# An antibody Fv against the RBBP6 DWNN domain, mutation by mutation

The starting design is an antibody Fv that sits across loops and strands of the DWNN domain of mouse RBBP6, an E3 ubiquitin-protein ligase.

Target sequence: VHYKFSSKLNYDTVTFDGLHISLCDLKKQIMGREKLKAADSDLQITNAQTKEEYTDDNALIPKNSSVIVRRIP

Starting design: VH: EVQLVQSGAEVKKPGESLKISCKGSGYDSRSLIIGWVRQMPGKGLEWMGMIIIYVGDTRYSPSFQGQVTISADKSITTAYLQWSSLKASDTAMYYCAREVNLDGASVLDPWGQGTLVTVSS VL: DIVMTQTPLSSPVTLGQPASISCRSSQSLLTSKGFSFLSWLQQRPGQPPRLLIYKASDRFSGVPDRFSGSGAGTDFTLKISRVEAEDVGVYYCMQSWDFPVTFGGGTKVEIK

Folding the sequences together gives this model.
Amino acid sequence: VHYKFSSKLNYDTVTFDGLHISLCDLKKQIMGREKLKAADSDLQITNAQTKEEYTDDNALIPKNSSVIVRRIP
Amino acid sequence: EVQLVQSGAEVKKPGESLKISCKGSGYDSRSLIIGWVRQMPGKGLEWMGMIIIYVGDTRYSPSFQGQVTISADKSITTAYLQWSSLKASDTAMYYCAREVNLDGASVLDPWGQGTLVTVSS
Amino acid sequence: DIVMTQTPLSSPVTLGQPASISCRSSQSLLTSKGFSFLSWLQQRPGQPPRLLIYKASDRFSGVPDRFSGSGAGTDFTLKISRVEAEDVGVYYCMQSWDFPVTFGGGTKVEIK
Repeated sequence: VHYKFSSKLNYDTVTFDGLHISLCDLKKQIMGREKLKAADSDLQITNAQTKEEYTDDNALIPKNSSVIVRRIP
Repeated sequence: EVQLVQSGAEVKKPGESLKISCKGSGYDSRSLIIGWVRQMPGKGLEWMGMIIIYVGDTRYSPSFQGQVTISADKSITTAYLQWSSLKASDTAMYYCAREVNLDGASVLDPWGQGTLVTVSS
Repeated sequence: DIVMTQTPLSSPVTLGQPASISCRSSQSLLTSKGFSFLSWLQQRPGQPPRLLIYKASDRFSGVPDRFSGSGAGTDFTLKISRVEAEDVGVYYCMQSWDFPVTFGGGTKVEIK
């Protein structure tokens, strides 16, 4: 999954084995890479092509998706 | 529990259009990914592509890219497989299946009952 | 694309005897977590496929224990310890390591 914070120009990449990652696990990996704490932040994850938000923690995001990330207090 | 219910069998002529459906019953469209699988008569299984119902994002097998259109209607939790111009070689059974992670593994379960498409002159 | 090669193409078996089906992938399906993205599907005559085995060796819910999967990486085996009449059908291995999802060519298990 290629992710970009809405305030930034460049994408970073989360890699994983298999076809899909859960929204919950994707958020955990992004927060770990960006050194954000779950107690201080949550993330809003939006599909970069369709502009639809992933809202269910058990939603699956396929390999090689592009997403826009926004930090939520 | 998830059930996938597909539209009924189709008998078509070459050059006609067709849109078949796969309805996800028993859960929220926000977590449903539907894959389409072709089985030609007497042959094996071929994954054609997938769609995330709620988000509308798709993946296609290279063998099917540009040959079919996969779409969805999230308000009725339904995925579609569509041909603009059928060929006799499109005669096959078409399955939908849910793409999920089971104990960390990506699998296809459950499967729909199949839609038989027959294309003949 | 990951190529899945399945042997034999047909396995006629006497009732109560074992059957063994081989599947090989063109690249490793082994994850960093130590399991393989390999599933086995059963397709009974006139029915859709159903999941039997995932992670190479884990039986799906409701699958009899006469079905067992083994292997890792690139070489995998499905065994039926004692074939019953209801086991007639075509068996497919499936990789879910990467898109596009690909299947073995199938093995027809039939009673002789």

All structures here, and all verdicts on binding, come from computation rather than measurement. Numbering runs sequentially along each chain, not by an antibody scheme.

Heavy-chain CDR-H3 meets the target's Leu19, His20 and Leu60, while CDR-H2 covers a patch that includes Asn47, Tyr54 and Pro62. The light chain lies against the target's Asp17, Gly18, Leu19 and Lys63. Each step starts from the parent sequence, meaning the best design so far.

## Step 1: heavy-chain Arg30Lys and light-chain Phe37Leu

What this pair does, basically, is boost predicted binding. Lys30, like the arginine, only grazes target Thr55, Asp56 and Ala59, and Leu37 gives up the ring's packing on target Asp17 and Gly18. The contacts don't explain the gain. Both mutations carry forward.

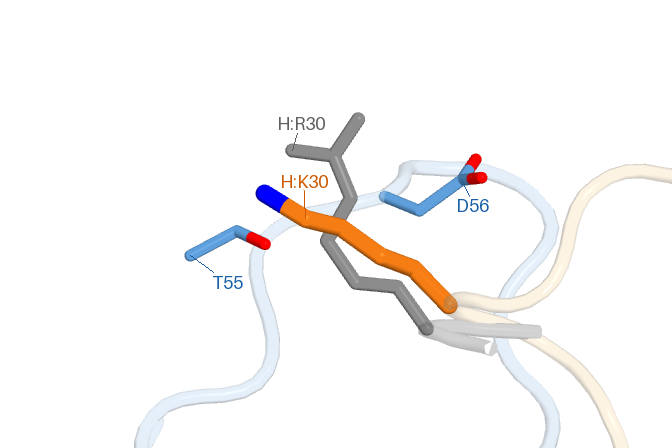
Heavy-chain Arg30Lys near target Thr55 and Asp56, with the old side chain gray, the new one orange and target residues blue. Only one of the repeated predictions is pictured each time, with dashes for its possible hydrogen bonds; the description keeps to bonds found in a majority of the models.

## Step 2: light-chain Trp97Met

This variant is predicted to associate about as readily as the parent sequence, which stays. Methionine keeps the contacts with target Asp17 and Lys63 and adds a backbone hydrogen bond with Gly18. Light-chain Ser32 loses a bond to target Asp17, perhaps offsetting that.

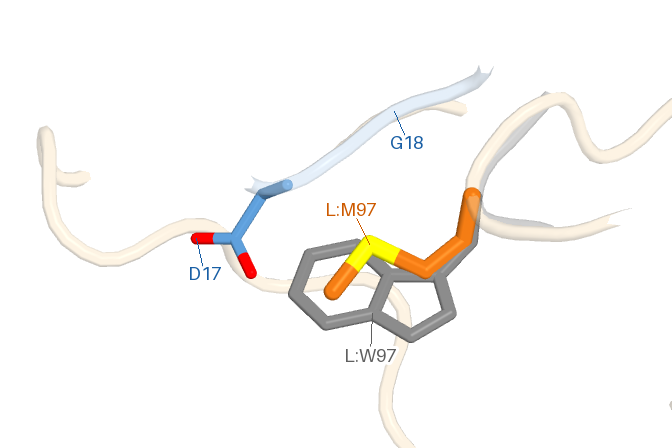
Light-chain Trp97Met beside target Asp17 and Gly18.

## Step 3: heavy-chain Asp57Leu and Asn101Gln

With these mutations, the binder is expected to hold the target about as firmly, and neither is kept. Leu57 trades a hydrogen bond to target Asn47 for packing on Pro62. Gln101 still reaches the backbone of target His20 but loses the bond to its side chain.

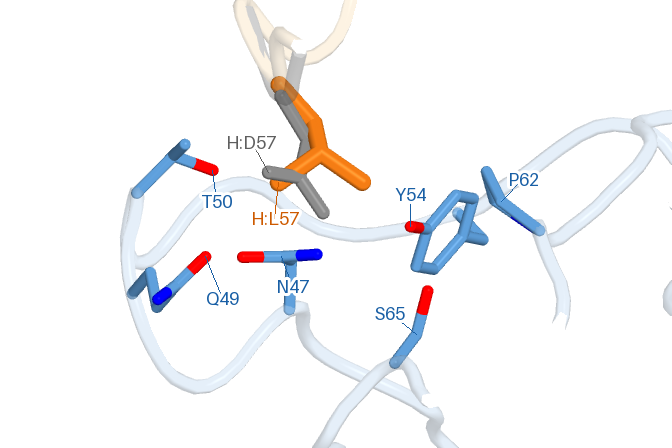
Heavy-chain Asp57Leu among target Asn47, Gln49, Pro62 and Ser65.

## Step 4: heavy-chain Asp28Glu, Asn101Leu and Ser106Asn

The computed effect is to reduce binding, so all three are dropped. Glu28 relieves a like-charge encounter with target Asp56, and Asn106 adds contacts with target Gly18 and Leu19, but Leu101 cannot hydrogen-bond to target His20. Either that loss or the added bulk at heavy-chain 106 could be responsible.

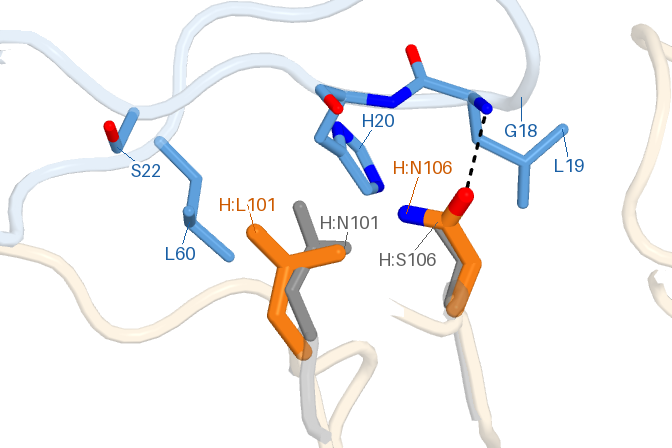
Heavy-chain Ser106Asn and Asn101Leu around target Leu19, His20 and Leu60.

## Step 5: light-chain Ser96Leu

Modelled association is about level with the parent sequence, so serine stays. Leucine packs against target Leu19, as serine already does, and the salt bridge from light-chain Asp98 to target Lys63 disappears. The extra hydrophobic surface seems to buy little.

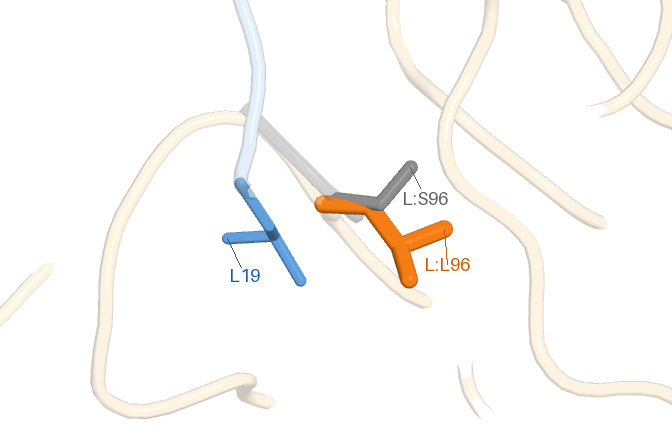
Light-chain Ser96Leu next to target Leu19.

## Step 6: heavy-chain Arg59Leu and light-chain Leu37Tyr

With this pair, the predicted hold is less firm, and both are discarded. Arg59 rests on target Pro62 and hydrogen-bonds to Lys63 and Ser65, whereas leucine finds no lasting contact. Tyr37 gains packing on target Asp17 and Gly18 and a bond to the Asp17 backbone, though step 1 hints that a ring here may not help.

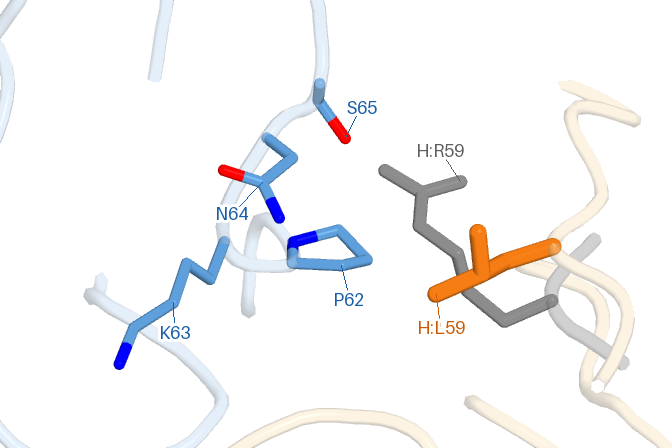
Heavy-chain Arg59Leu facing target Pro62, Lys63, Asn64 and Ser65.

## Step 7: heavy-chain Ile52Val, light-chain Ser32Thr and Trp97Met

What these three do is raise predicted binding, and all join the parent sequence. Val52 stays on target Pro62, Thr32 keeps both bonds to target Asp17, and Met97 again adds the backbone bond with target Gly18. Since Trp97Met alone changes little, the benefit probably involves the other mutations or the combination.

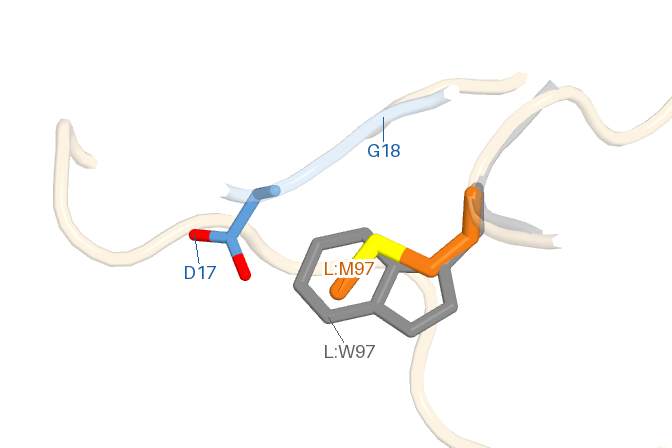
Light-chain Trp97Met with target Asp17 and Gly18.

## Step 8: heavy-chain Val100Tyr and Ser106Leu

This variant is predicted to associate far less readily and is set aside. Tyr100, like valine, hardly reaches the target. Leu106 swaps serine's hydrogen bond to the target's Leu19 backbone for packing on His20, while heavy-chain Glu99 and Asn101 each lose a bond to that histidine. Bulk may be disturbing a polar cluster.

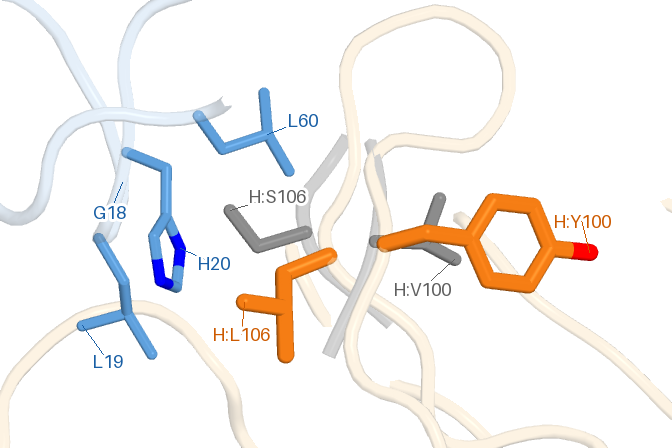
Heavy-chain Ser106Leu and Val100Tyr near target Leu19, His20 and Leu60.

## Step 9: heavy-chain Ser106Val, light-chain Thr31His and Met97Leu

With these mutations, the modelled grip is much weaker, and none is kept. Val106 also forfeits the bond to target Leu19, and heavy-chain Asn101 loses both bonds to target His20. His31 stays against target Asp17, but Leu97 lets go of target Asp17 and Gly18. Replacing Ser106 is the thread shared with steps 4 and 8.

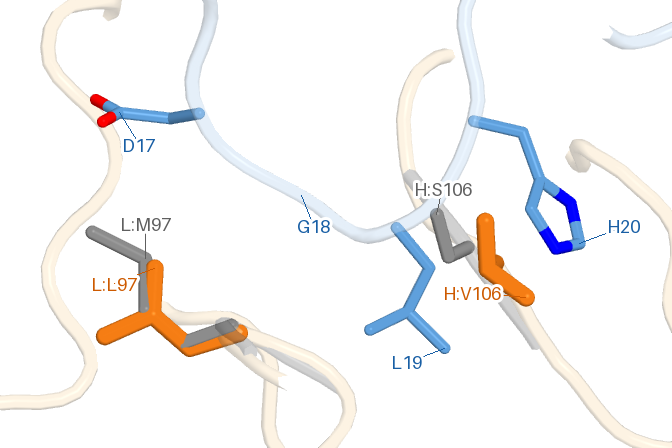
Light-chain Met97Leu and heavy-chain Ser106Val along target Asp17 to His20.

## Step 10: heavy-chain Asn101Leu, light-chain Lys33Asn and Phe99Trp

These basically leave predicted binding as it is, and the parent sequence stands. Leu101 replaces hydrogen bonds with packing on target His20 and Ile21, while heavy-chain Ser106 picks up a possibly compensating bond to the histidine. Trp99 keeps target Leu19 and trades Pro62 and Lys63 for His20. Light-chain 33 stays out of contact.

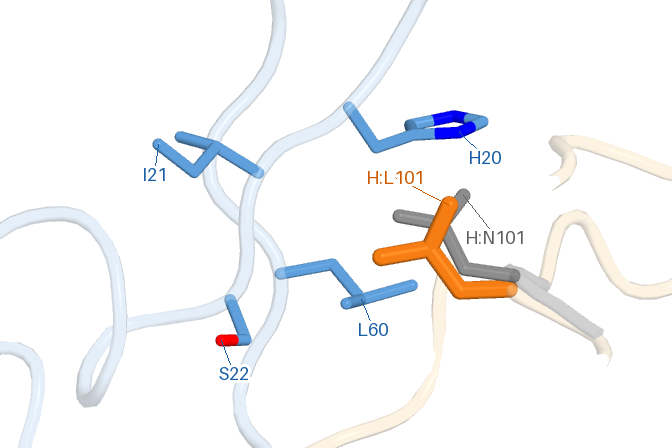
Heavy-chain Asn101Leu by target His20, Ile21, Ser22 and Leu60.

## Step 11: light-chain Met97Thr and Phe99Thr

The double threonine variant is expected to associate about as readily and is not adopted. Thr97 retains only the backbone bond to target Lys63, and Thr99 sheds nearly all the ring's packing on target Leu19, Pro62 and Lys63. These two large side chains may matter less than their contacts suggest.

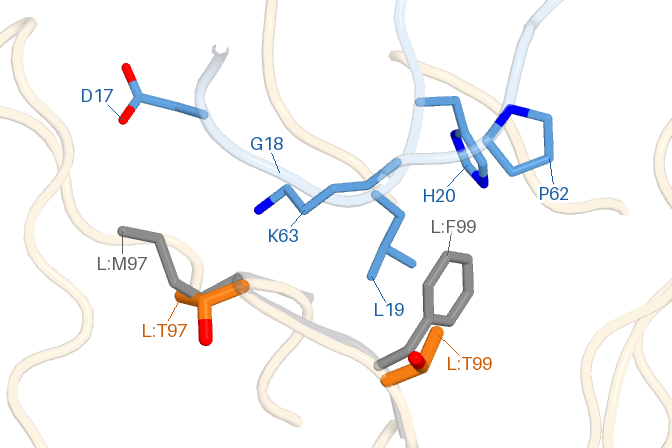
Light-chain Met97Thr and Phe99Thr opposite target Asp17, Leu19, Pro62 and Lys63.

## Step 12: heavy-chain Val55Asn and Glu99Leu

With this pair, the binder is predicted to hold far less firmly, so both are dropped. Asn55 hydrogen-bonds to target Tyr54 instead of packing on it and loses the backbone bond to Thr50. Leu99 touches target Leu19 and His20 but cannot make glutamate's hydrogen bond to the histidine. Either mutation could be costly.

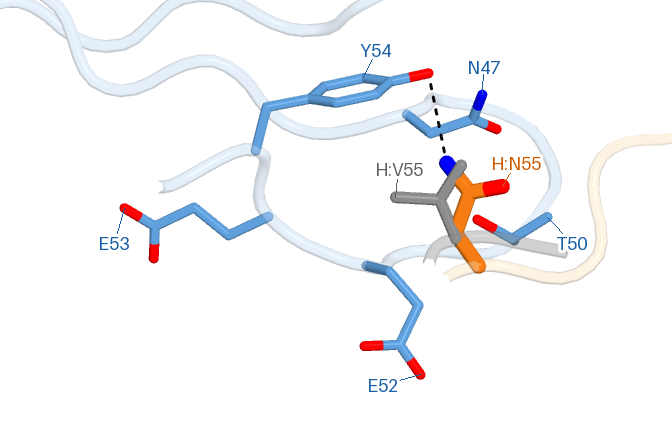
Heavy-chain Val55Asn among target Thr50, Glu52 and Tyr54.

## Step 13: heavy-chain Asp57Phe

What Asp57Phe does is lift computed binding slightly, and it carries forward. Aspartate's hydrogen bonds to target Asn47 and Ser65 give way to packing across Asn47, Gln49, Pro62 and Ser65. A broad ring may cover this patch better than the leucine of step 3, which packs only on the proline.

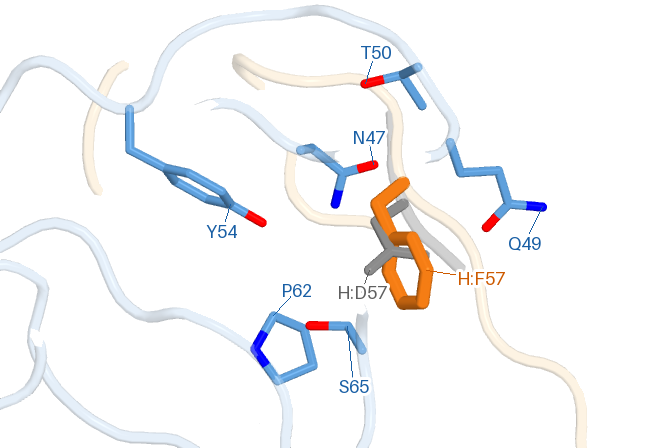
Heavy-chain Asp57Phe with target Asn47, Gln49, Pro62 and Ser65.

## Step 14: heavy-chain Lys30Arg and Val52Ile, light-chain Leu37Phe

This variant, which restores three starting residues, is predicted to associate less readily and is discarded. Arg30 loses lysine's packing on target Asp56, while Ile52 adds target Tyr54 and Phe37 adds target Gly18. Touching more of the target evidently need not help.

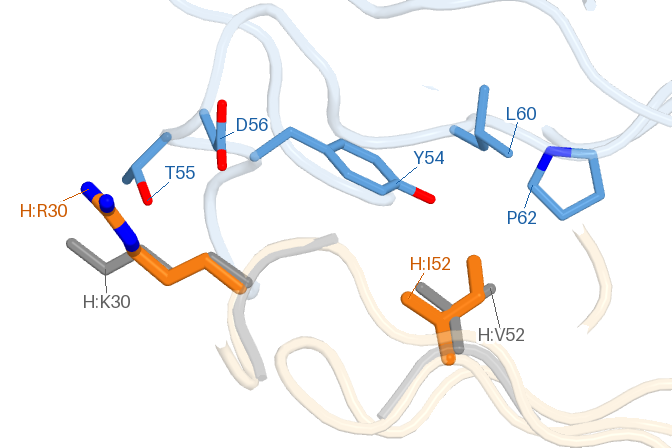
Heavy-chain Val52Ile and Lys30Arg near target Tyr54, Asp56 and Pro62.

## Step 15: heavy-chain Val100Gly

With Val100Gly, the modelled hold is about as firm, and valine stays. Both residues merely brush target His20 and Leu60. Heavy-chain Asn101 loses its bonds to the histidine without evident cost, suggesting they are dispensable.

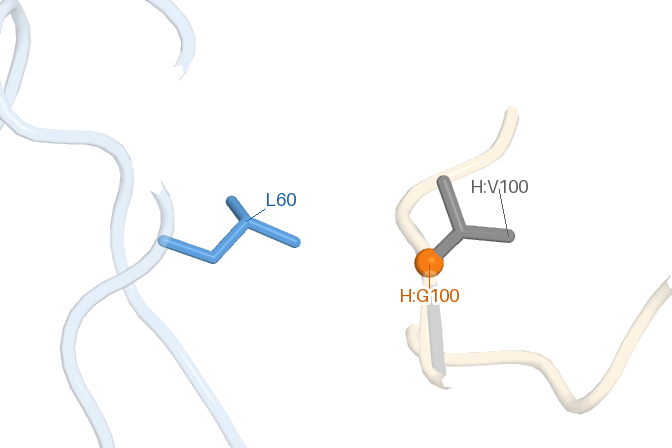
Heavy-chain Val100Gly beside target Leu60.

## Step 16: heavy-chain Val55Phe

The effect is to cut predicted binding sharply, so valine remains. The ring lies on target Glu52, Glu53 and Tyr54 but loses valine's packing on Asn47 and backbone bond to Thr50. The salt bridge from heavy-chain Lys74 to target Glu52 also goes. Phenylalanine probably prevents the loop from seating closely.

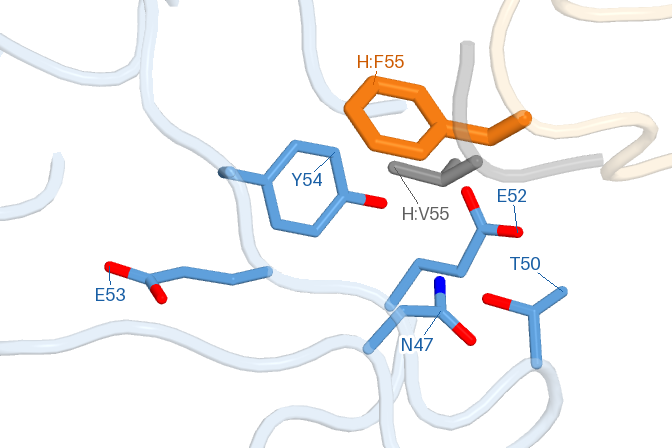
Heavy-chain Val55Phe among target Asn47, Thr50, Glu52, Glu53 and Tyr54.

## Step 17: heavy-chain Asn101Leu

This variant is computed to associate about as readily as the parent sequence and is not kept. Leucine exchanges the bonds to target His20 for packing on Leu60, and heavy-chain Ser106 again bonds to the histidine. That makes Asn101Leu an unlikely sole cause of the decline in step 4.

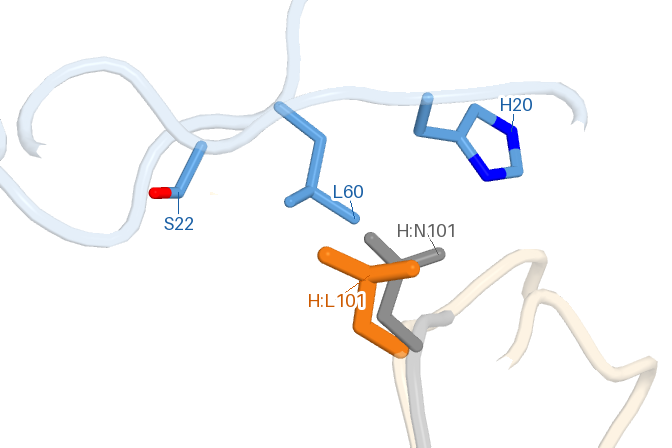
Heavy-chain Asn101Leu near target His20, Ser22 and Leu60.

## Step 18: heavy-chain Lys30Arg

With Lys30Arg, the binder is expected to hold about as firmly, so lysine stays. Arginine loses the packing on target Asp56, apparently without penalty. By inference, step 1 owes more to light-chain 37, and step 14 to that position or heavy-chain 52.

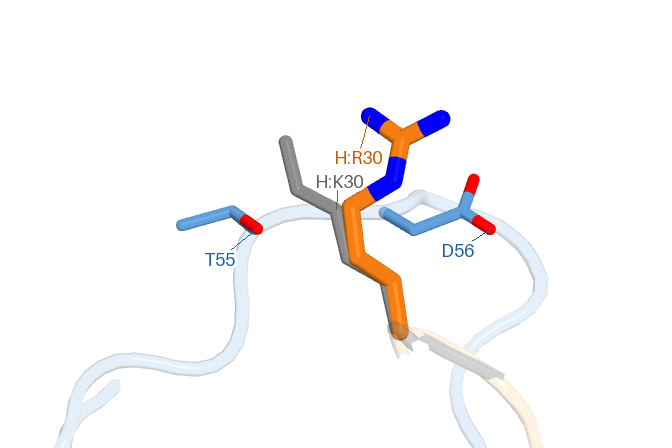
Heavy-chain Lys30Arg beside target Thr55 and Asp56.

## The resulting design

The best design is that of step 13, predicted to bind far better than the start. It carries heavy-chain Arg30Lys, Ile52Val and Asp57Phe, with light-chain Ser32Thr, Phe37Leu and Trp97Met.

Final sequence: VH: EVQLVQSGAEVKKPGESLKISCKGSGYDSKSLIIGWVRQMPGKGLEWMGMIVIYVGFTRYSPSFQGQVTISADKSITTAYLQWSSLKASDTAMYYCAREVNLDGASVLDPWGQGTLVTVSS VL: DIVMTQTPLSSPVTLGQPASISCRSSQSLLTTKGFSLLSWLQQRPGQPPRLLIYKASDRFSGVPDRFSGSGAGTDFTLKISRVEAEDVGVYYCMQSMDFPVTFGGGTKVEIK

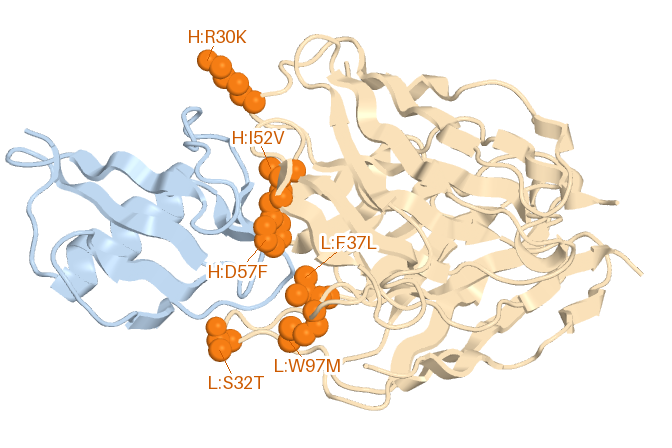
The whole final complex, with the target pale blue, the binder pale orange and side chains that differ from the start as orange spheres.

## What this target wants

The predictions favor compact residues at two heavy-chain positions: valine at 55, with its backbone bonded to target Thr50, and serine at 106, bonded to the backbone of target Leu19. Every variant replacing either fares worse, although Ser106 is never changed alone. Heavy-chain Glu99 and Arg59 also look worth keeping as polar partners for target His20 and Lys63, again judging from combined mutations.

Around target Pro62, the predictions slightly favor an aromatic ring at heavy-chain 57. More tentatively, they prefer the smaller valine at heavy-chain 52 and, by target Asp17, leucine at light-chain 37. Heavy-chain 30, 100 and 101 and light-chain 96, 97 and 99 each tolerate some change.

The things to avoid appear to be bulk at heavy-chain 55 or 106, rings at light-chain 37, and hydrophobic replacements for heavy-chain Arg59 or Glu99.